# A nanobody against an IS200/IS605 family transposase

The target is an IS200/IS605 family transposase from a Planctomycetota bacterium: MAHTYTRILIHMVFATIERSPLIHAELKPSLHAYMAGTVRNLGPHLYALNGVDDHCHLILDLPPKLALADFANQLKASTTKWVKKEHGADFGWQRGYGAFSMNQESLSRAVRYVETQEEHHKQTTFRDELESFVRLHGMEADPEFIDGEWKRA

The starting nanobody, numbered sequentially along the chain as the target is: EVQLVESGGGLVQPGGSLRLSCAASGRTDRINFMAWFRQAPGQEREFVAGINLLFGSTLYADSVRGRFTNSRDNSKNTLYLQMNSLRAEDTAVYYCAAADIYVGGSRHYPGLYLYWGQGTLVTVSS

Here is the predicted structure of the unmutated complex.
């Protein structure tokens, strides 16, 4: 529609199955390139993508016609298939994800946070980070949800 | 889409300096990271320097740290690479590259970059 304006900025996070360190240094650059390409094909505008050996962060603008859950499912499925094909390895993402909206003024700070993921996680686990984001966005961090929901069903 | 044009390459003696420029035009509103790569004959393209366009932070390969400086003009449409204390090993074709995303530890991977210039030759020889 010519008169529809949206800016739906999302910080999305998700982890490997059981938070296993499956994203090895040799895999990481090509996985991130594949993920970036997949995101472009699905429609969102991607501002940043980074992560460490057990999870990923994305900063993106979500088109209004794309359901967030559909996007997350398609991205995870596509990247899992690609990793298995290219590396022959047992690979998977944990069920679930975190997704947190932001305003335009916060975008540069969010991108910088994603930029520094390697340094940040020298001292902080994904669980600690997710719990902090959940609390920052006014939600209760349920330890059973955070710990239990990341096991492969 | 996005066009990148490099300039400033040439012949220089060891210990000399050159300044490369990369002019970006087109749909640059979605470009968040720009970088210089270089490729010597028979070698893979290697990351030299990069800049995050949202807040201006710069990154360097270890081989050029302290000798090369990455910067941009106030319009943010032109990227510069000031190369000082040049060595024979710096001889290569230098490419400007742009990506719509910033990917931290993967910035060295050419596959993350959507747009590439044609390259400008730098020759360091006595």
């Amino acid at each position: 529609m010519a008169h529809t304006y949206t800016r739906i900025l999302i910080h999305m996070v998700f982890a490997t199955i059981e938070r296993s360190p499956l994203i090895h240094a040799e895999l990481k650059p090509s996985l991130h390139a594949y993920m970036a390409g997949t995101v472009r094909n699905l429609g969102p505008h991607l501002y940043a993508l980074n992560g460490v050996d057990d999870h990923c962060h994305l900063i993106l603008d979500l088109p209004p016609k794309l359901a967030l859950a559909d996007f997350a499912n398609q991205l995870k499925a596509s990247t899992t298939k690609w990793v298995k094909k290219e590396h022959g390895a047992d690979f998977g993402w944990q069920r679930g994800y975190g997704a947190f909206s932001m305003n335009q003024e916060s975008l540069s700070r969010a991108v910088r946070y994603v930029e520094t993921q390697e340094e940040h996680h020298k001292q902080t686990t994904f669980r600690d980070e997710l719990e902090s984001f959940v609390r920052l966005h006014g939600m209760e961090a349920d330890p059973e949800f955070i710990d239990g929901e990341w096991k492969r069903a | 889409e996005v066009q990148l044009v490099e300039s400033g390459g040439g012949l220089v003696q060891p210990g000399g300096s050159l300044r490369l420029s990369c002019a970006a035009s087109g749909r640059t509103d979605r470009i968040n990271f720009m970088a210089w790569f270089r490729q010597a004959p028979g070698q893979e393209r290697e990351f030299v320097a990069g800049i995050n366009l949202l807040f201006g932070s710069t990154l360097y390969a270890d081989s050029v740290r302290g000798r090369f400086t990455n910067s941009r003009d106030n319009s943010k449409n032109t990227l510069y690479l000031q190369m000082n204390s040049l060595r024979a090993e710096d001889t290569a074709v230098y490419y400007c590259a742009a990506a719509d995303i910033y990917v931290g530890g993967s910035r060295h991977y050419p596959g993350l970059y959507l747009y590439w210039g044609q390259g400008t030759l730098v020759t360091v020889s006595s």

Every structure and binding outcome here is computed, not measured.

## Tyr102→Leu

The binder's Tyr102 lies in CDR3 and has no known contacts, since the starting baseline cannot be placed reliably on the target. Is complex formation predicted to be favoured or disfavoured by Tyr102→Leu?

Neither, and the baseline stays. Leu102 is modelled making backbone hydrogen bonds with the target's Tyr47 and Leu49 and resting against Glu115. These contacts do not explain the lack of a gain.

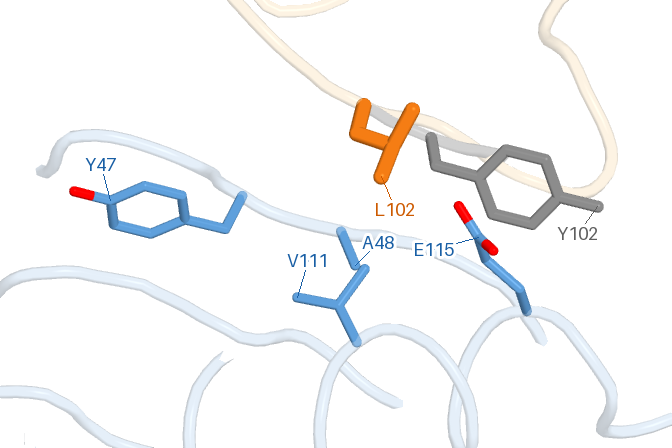
Tyr102→Leu beside the target's Tyr47, Ala48, Val111 and Glu115, with the old side chain gray, the new one orange and target residues blue. Dashes in these pictures mark polar contacts in a single prediction; the text counts only contacts that most of the models share.

## Asn32→Lys

The binder's Asn32, in CDR1, likewise has no dependable contacts. Would Asn32→Lys give a better predicted binder?

Yes, a far better one, which becomes the baseline. Lys32 lies against the target's Tyr47. Its long hydrocarbon stem can probably cover an aromatic ring that the short, polar asparagine serves poorly.

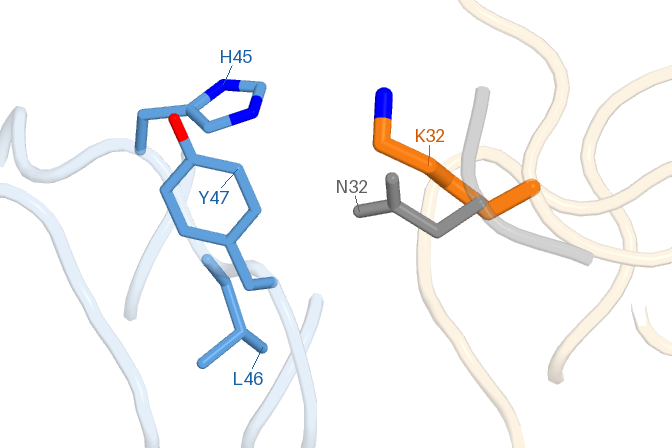
Asn32→Lys with the target's His45, Leu46 and Tyr47.

## Leu114→Trp

In the new baseline, CDR3's Leu114 leans on the target's Arg40. With Leu114→Trp, is the binder expected to hold the target more firmly?

No, much less firmly, and leucine stays. The variant has no reliable binding position. Tryptophan can stack well on arginine, but here its large ring may not fit.

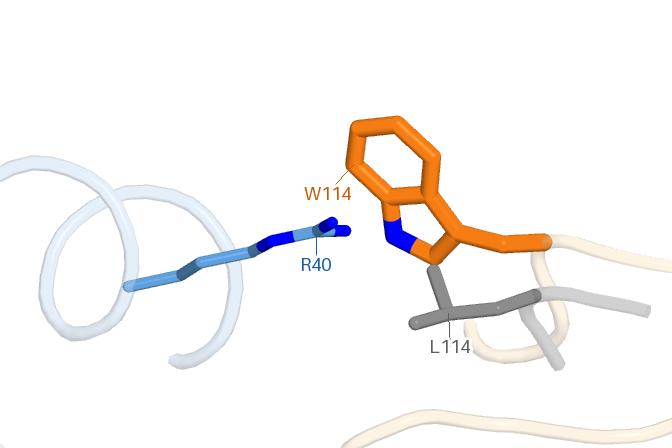
Leu114→Trp with the target's Arg40.

## Ile101→Asn

CDR3's Ile101 nestles against the target's Leu46 and Tyr47. What is the predicted consequence of Ile101→Asn?

Greatly reduced binding, so the baseline stands. The model no longer settles on a placement. A polar amide is probably a poor match for this nonpolar patch, where it would shed water without finding replacement hydrogen bonds.

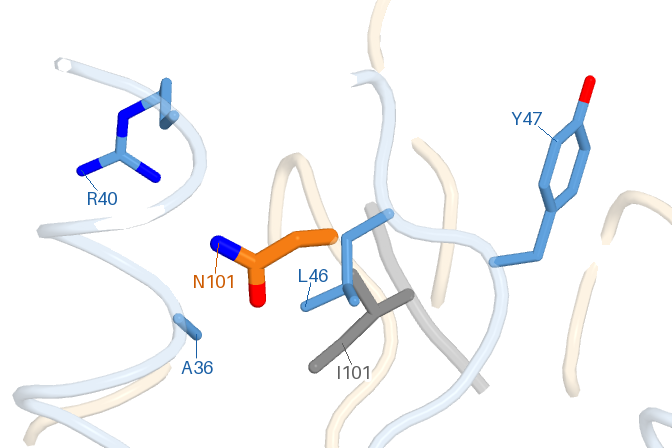
Ile101→Asn among the target's Ala36, Arg40, Leu46 and Tyr47.

## Tyr102→Val

The binder's Tyr102 now hydrogen-bonds backbone to backbone with the target's Tyr47 and touches Val111. Is predicted binding lost with Tyr102→Val?

No, it rises sharply, and this variant becomes the baseline. Val102 pairs with the backbones of both Tyr47 and Leu49 and fits against the target's Ala48, Val111 and Glu115. The binder's Lys32 also gains a hydrogen bond to the target's His45.

Valine is compact and favours an extended backbone, which likely helps CDR3 lie along the target's strand. Leucine made the same backbone bonds without a gain, but it was tried before Lys32 arrived, so the comparison is indirect.

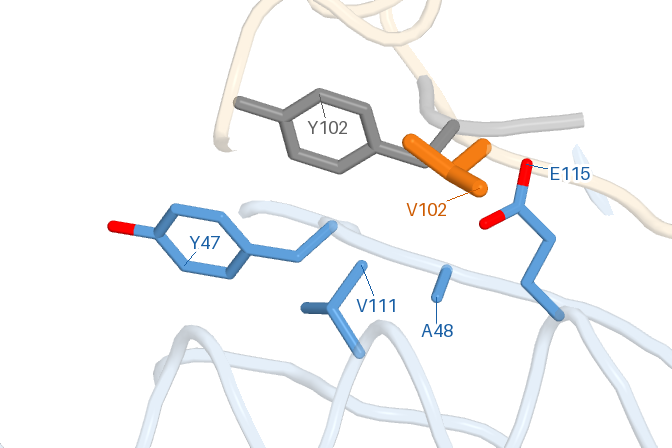
Tyr102→Val with the target's Tyr47, Ala48, Val111 and Glu115.

## Asp100→Ile

CDR3's Asp100 forms a salt bridge with the target's Arg40. Does Asp100→Ile favour or disfavour the modelled complex?

It strongly disfavours it and is dropped. No trustworthy arrangement of the two proteins remains. Isoleucine cannot pair with the arginine's positive charge, which suggests that the bridge helps anchor the loop.

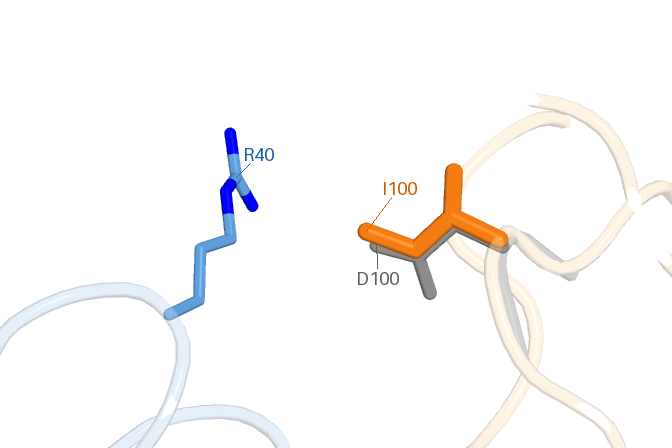
Asp100→Ile with the target's Arg40.

## Gly111→Val

The binder's Gly111, in CDR3, only grazes the target's Ala33. Would Gly111→Val make a better predicted binder?

No, a roughly equivalent one, so glycine stays. The new valine reaches the target's Pro29 and Ala33, while the binder's Lys32 settles against His45 and its Leu112 against Pro29. However, the binder's Ile101, Val103 and Tyr109 lose touch with the target's Tyr47, Leu49 and Ser30, respectively. The gains and losses appear to cancel.

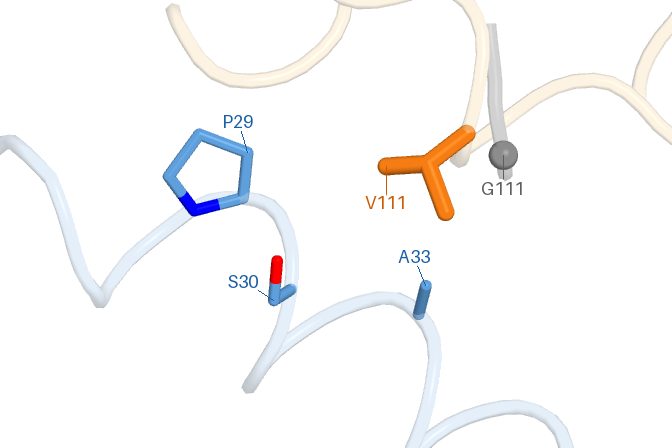
Gly111→Val near the target's Pro29, Ser30 and Ala33.

## Val102→Trp

The binder's Val102 pairs with the target's strand at Tyr47 and Leu49 and touches Ala48, Val111 and Glu115. Would Val102→Trp tighten the predicted hold?

No, it loosens it greatly, and valine is kept. The binder can no longer be positioned with confidence. As with the original tyrosine, a bulky ring probably crowds the space between the target's strand and helix.

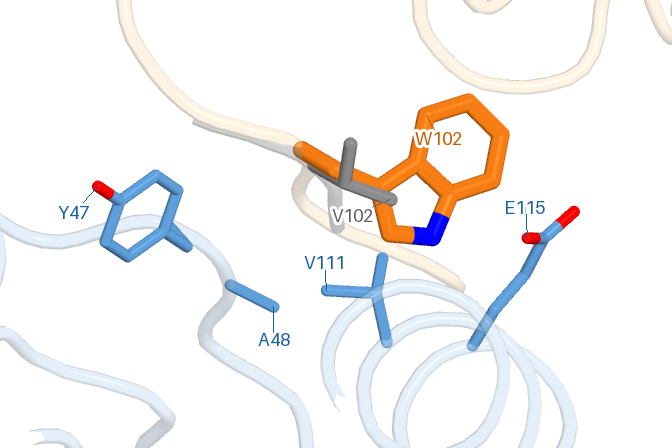
Val102→Trp with the target's Tyr47, Ala48, Val111 and Glu115.

## Asp100→Glu

The binder's Asp100 is the salt-bridge partner of the target's Arg40. What does Asp100→Glu do to predicted binding?

It reduces it greatly, so aspartate stays. Glu100 still bridges to Arg40, but the binder's Val103 comes off the target's Leu49. The longer side chain may nudge the loop out of position, although so small a contact change hardly explains the size of the drop. Charge alone seems insufficient here.

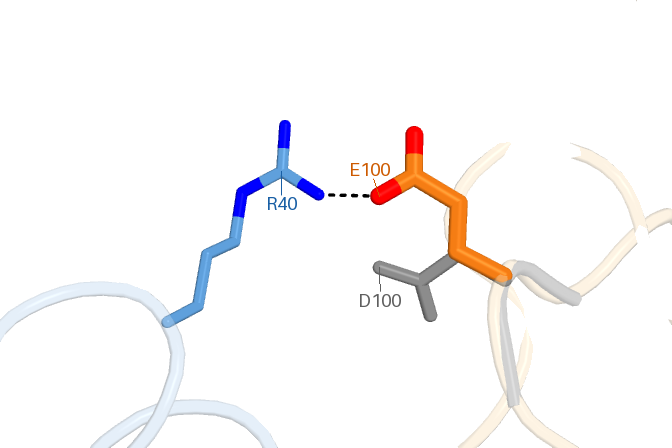
Asp100→Glu with the target's Arg40.

## Leu112→Tyr

The binder's Leu112, in CDR3, rests on His32 and Ala33 of a target helix. Is binding expected to be lost with Leu112→Tyr?

Yes, it declines steeply, and the baseline is retained. Tyr112 keeps those contacts and adds hydrogen bonds to the target's His32 and the backbone of Pro29. Elsewhere, the binder's Ile101, Val103 and Ser106 part from the target's Tyr47, Leu49 and His32, respectively. The larger ring probably wins its local bonds by displacing the rest of the loop.

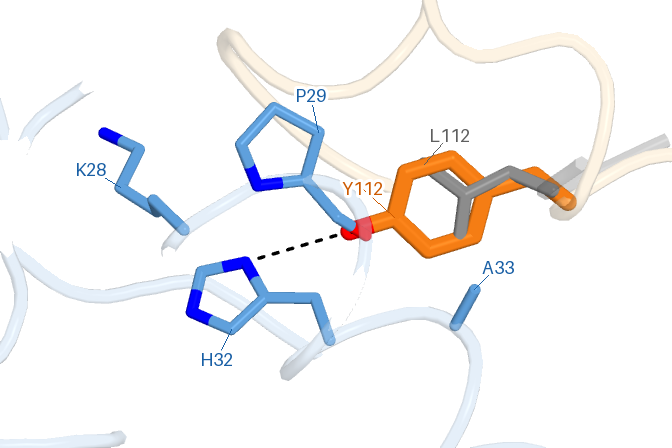
Leu112→Tyr beside the target's Lys28, Pro29, His32 and Ala33.

## Ile101→Val

The binder's Ile101 sits against the target's Leu46 and Tyr47. Is the computed complex favoured or disfavoured by Ile101→Val?

Favoured, and the variant becomes the baseline. Val101 touches the target's Leu46 and Ala48. In CDR2, Phe55 moves from the target's Arg112 to Ser108, and Asn52 loses a hydrogen bond to Glu115. Unlike asparagine, valine keeps this position nonpolar and suited to a strand, and its smaller size may let the loop seat more comfortably.

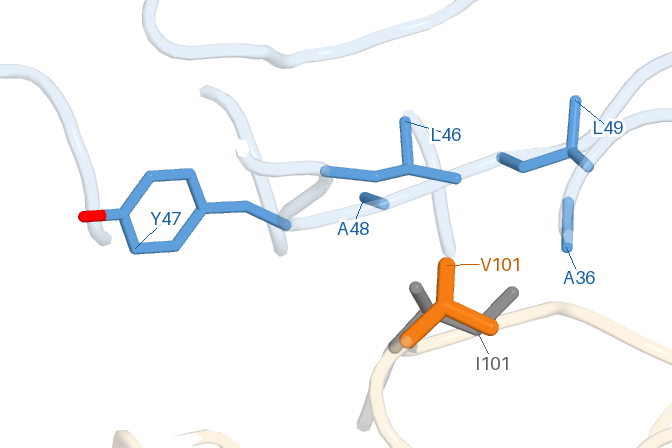
Ile101→Val among the target's Ala36, Leu46, Tyr47, Ala48 and Leu49.

## Val102→Glu

Alongside its backbone bonds to the target's strand, the binder's Val102 contacts the target's Ala48, Val111 and Glu115. Would Val102→Glu yield a better predicted binder?

No, a far worse one, and it is discarded. Glu102 loses the backbone pairing and lies against Glu115, where the like charges probably repel. The binder's Val103 gains contact with the target's His32, but its Ser106 and Leu112 stop resting there, and its Arg30 loses a hydrogen bond to the target's His45.

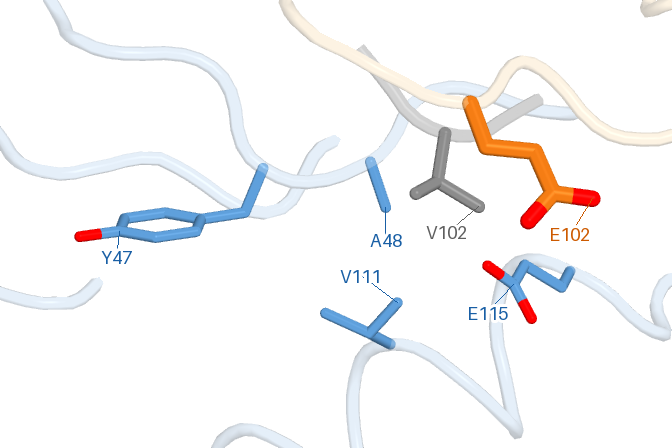
Val102→Glu with the target's Tyr47, Ala48, Val111 and Glu115.

## Ser106→Arg

CDR3's Ser106 tucks against the target's Pro29 and His32 and hydrogen-bonds to the histidine. With Ser106→Arg, would the modelled grip be firmer?

No, far weaker, so serine stays. Arg106 finds no lasting partner, and the binder's Leu54, Val103 and Leu112 lose the target's Val111, Leu49 and His32, respectively. CDR2 regains its links from Asn52 to Glu115 and from Phe55 to Arg112, without making up the loss. Arginine is probably too long for a spot that suits a small hydroxyl group.

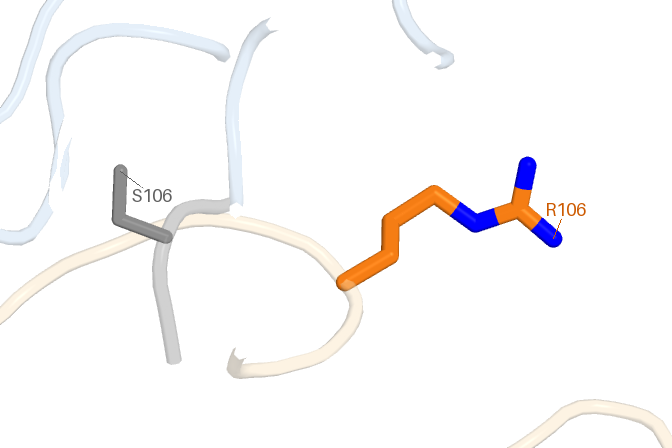
Ser106→Arg, with the old binder laid onto the new pose and no target residue near enough to draw.

## Phe55→Asn

CDR2's Phe55 lies on Ser108 and Val111 of a target helix. How does Phe55→Asn affect predicted binding?

It is essentially unaltered, and the baseline stays. Asn55 merely brushes the target's Ser108, Arg112 and Glu115. The binder's Asn52 gains a hydrogen bond to Glu115, while its Arg30 loses one to the target's His45. The aromatic contact seems dispensable, or at least easily offset.

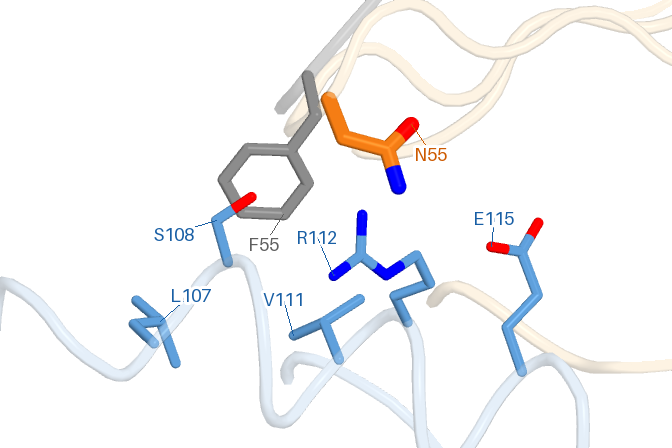
Phe55→Asn near the target's Leu107, Ser108, Val111, Arg112 and Glu115.

## Lys32→Gly

The binder's Lys32 lies along the target's His45 and Tyr47 and hydrogen-bonds to His45. Is predicted binding lost with Lys32→Gly?

Yes, it declines, and lysine is kept. Gly32 makes no consistent contact, although the binder's Leu54 and Phe55 pick up the target's Leu107 and Arg112. Together with the earlier gain over asparagine, this suggests that lysine's reach and polar tip both suit the site.

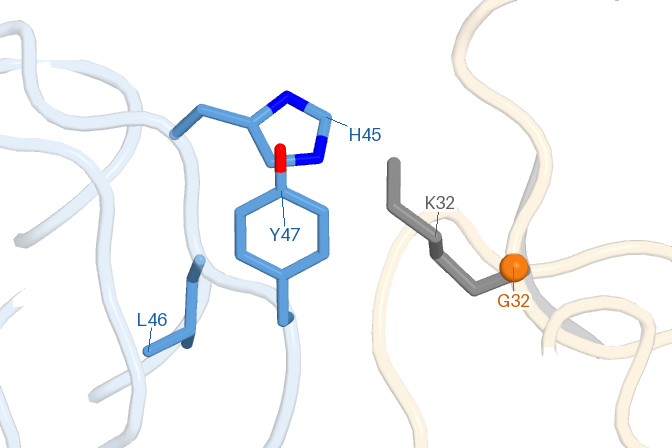
Lys32→Gly with the target's His45, Leu46 and Tyr47.

## Ser106→Tyr

The binder's Ser106 touches the target's Pro29 and hydrogen-bonds to His32. Does Ser106→Tyr favour or disfavour the predicted complex?

It disfavours it heavily, leaving the baseline in place. Tyr106 lies against the target's Lys28 and Pro29, without the bond to His32. The binder's Arg107 gains a salt bridge to the target's Glu115, its Phe55 reaches Arg112 and its Val101 reaches Tyr47. Meanwhile, its Arg30 loses the bond to His45 and its Leu112 leaves His32. As with arginine, a large side chain seems to unseat the loop from the target's His32.

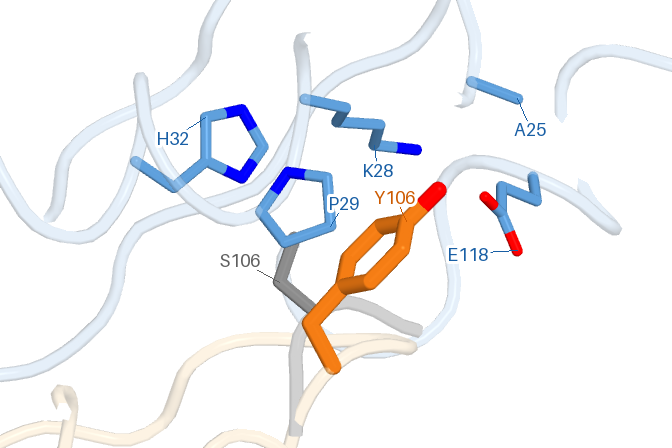
Ser106→Tyr near the target's Ala25, Lys28, Pro29, His32 and Glu118.

## Asn52→Ile

CDR2's Asn52 makes only glancing contact with the target's Val111 and Glu115. Would Asn52→Ile give a better predicted binder?

No, a comparable one, so asparagine stays. Ile52 rests on Glu115, while the binder's Leu54 gains the target's Leu107 and Ser108, and its Phe55 gains Arg112. The extra contacts bring no clear benefit, perhaps because CDR2 plays only a supporting part.

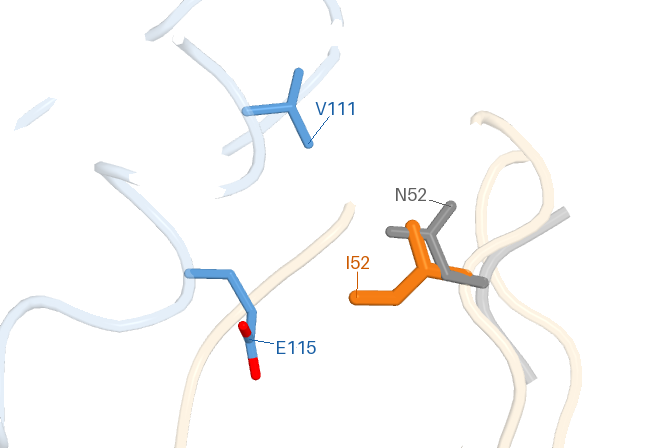
Asn52→Ile with the target's Val111 and Glu115.

## Asn32→Lys/Ile101→Val/Tyr102→Val

Which design is best overall? The one carrying these changes has a confidently modelled interface and is predicted to bind far better than the start.

Its sequence is: EVQLVESGGGLVQPGGSLRLSCAASGRTDRIKFMAWFRQAPGQEREFVAGINLLFGSTLYADSVRGRFTNSRDNSKNTLYLQMNSLRAEDTAVYYCAAADVVVGGSRHYPGLYLYWGQGTLVTVSS

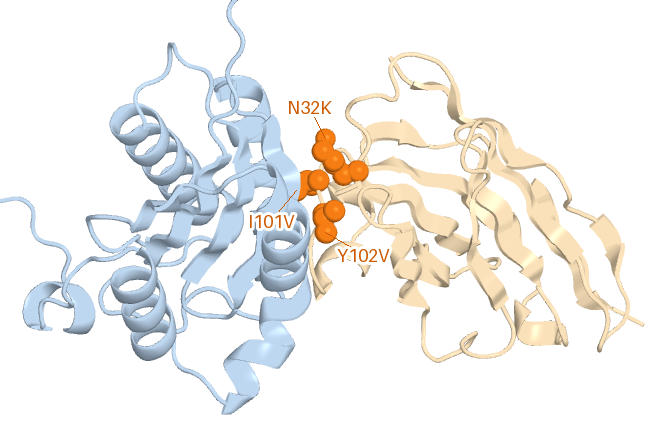
The whole final complex, with the target pale blue, the binder pale orange and side chains that differ from the start as orange spheres.

What does this target want from a binder? The predictions favour a CDR3 that pairs backbone to backbone with the target's strand at Tyr47 and Leu49, with compact, nonpolar valines at binder positions 101 and 102. They also favour aspartate at binder position 100 for the target's Arg40, and lysine at 32 for His45 and Tyr47. The binder's small Ser106 and its Leu112 suit the helix around the target's His32, and its Leu114 suits Arg40. Binder positions 52, 55 and 111 tolerate the changes tried, without gain.

The predictions argue against bulky replacements at binder positions 102, 106, 112 and 114, a polar amide at 101, an acid at 102 facing the target's Glu115, and removing or lengthening the acid at 100. Added contacts appear to be worth little when they disturb the seating of CDR3.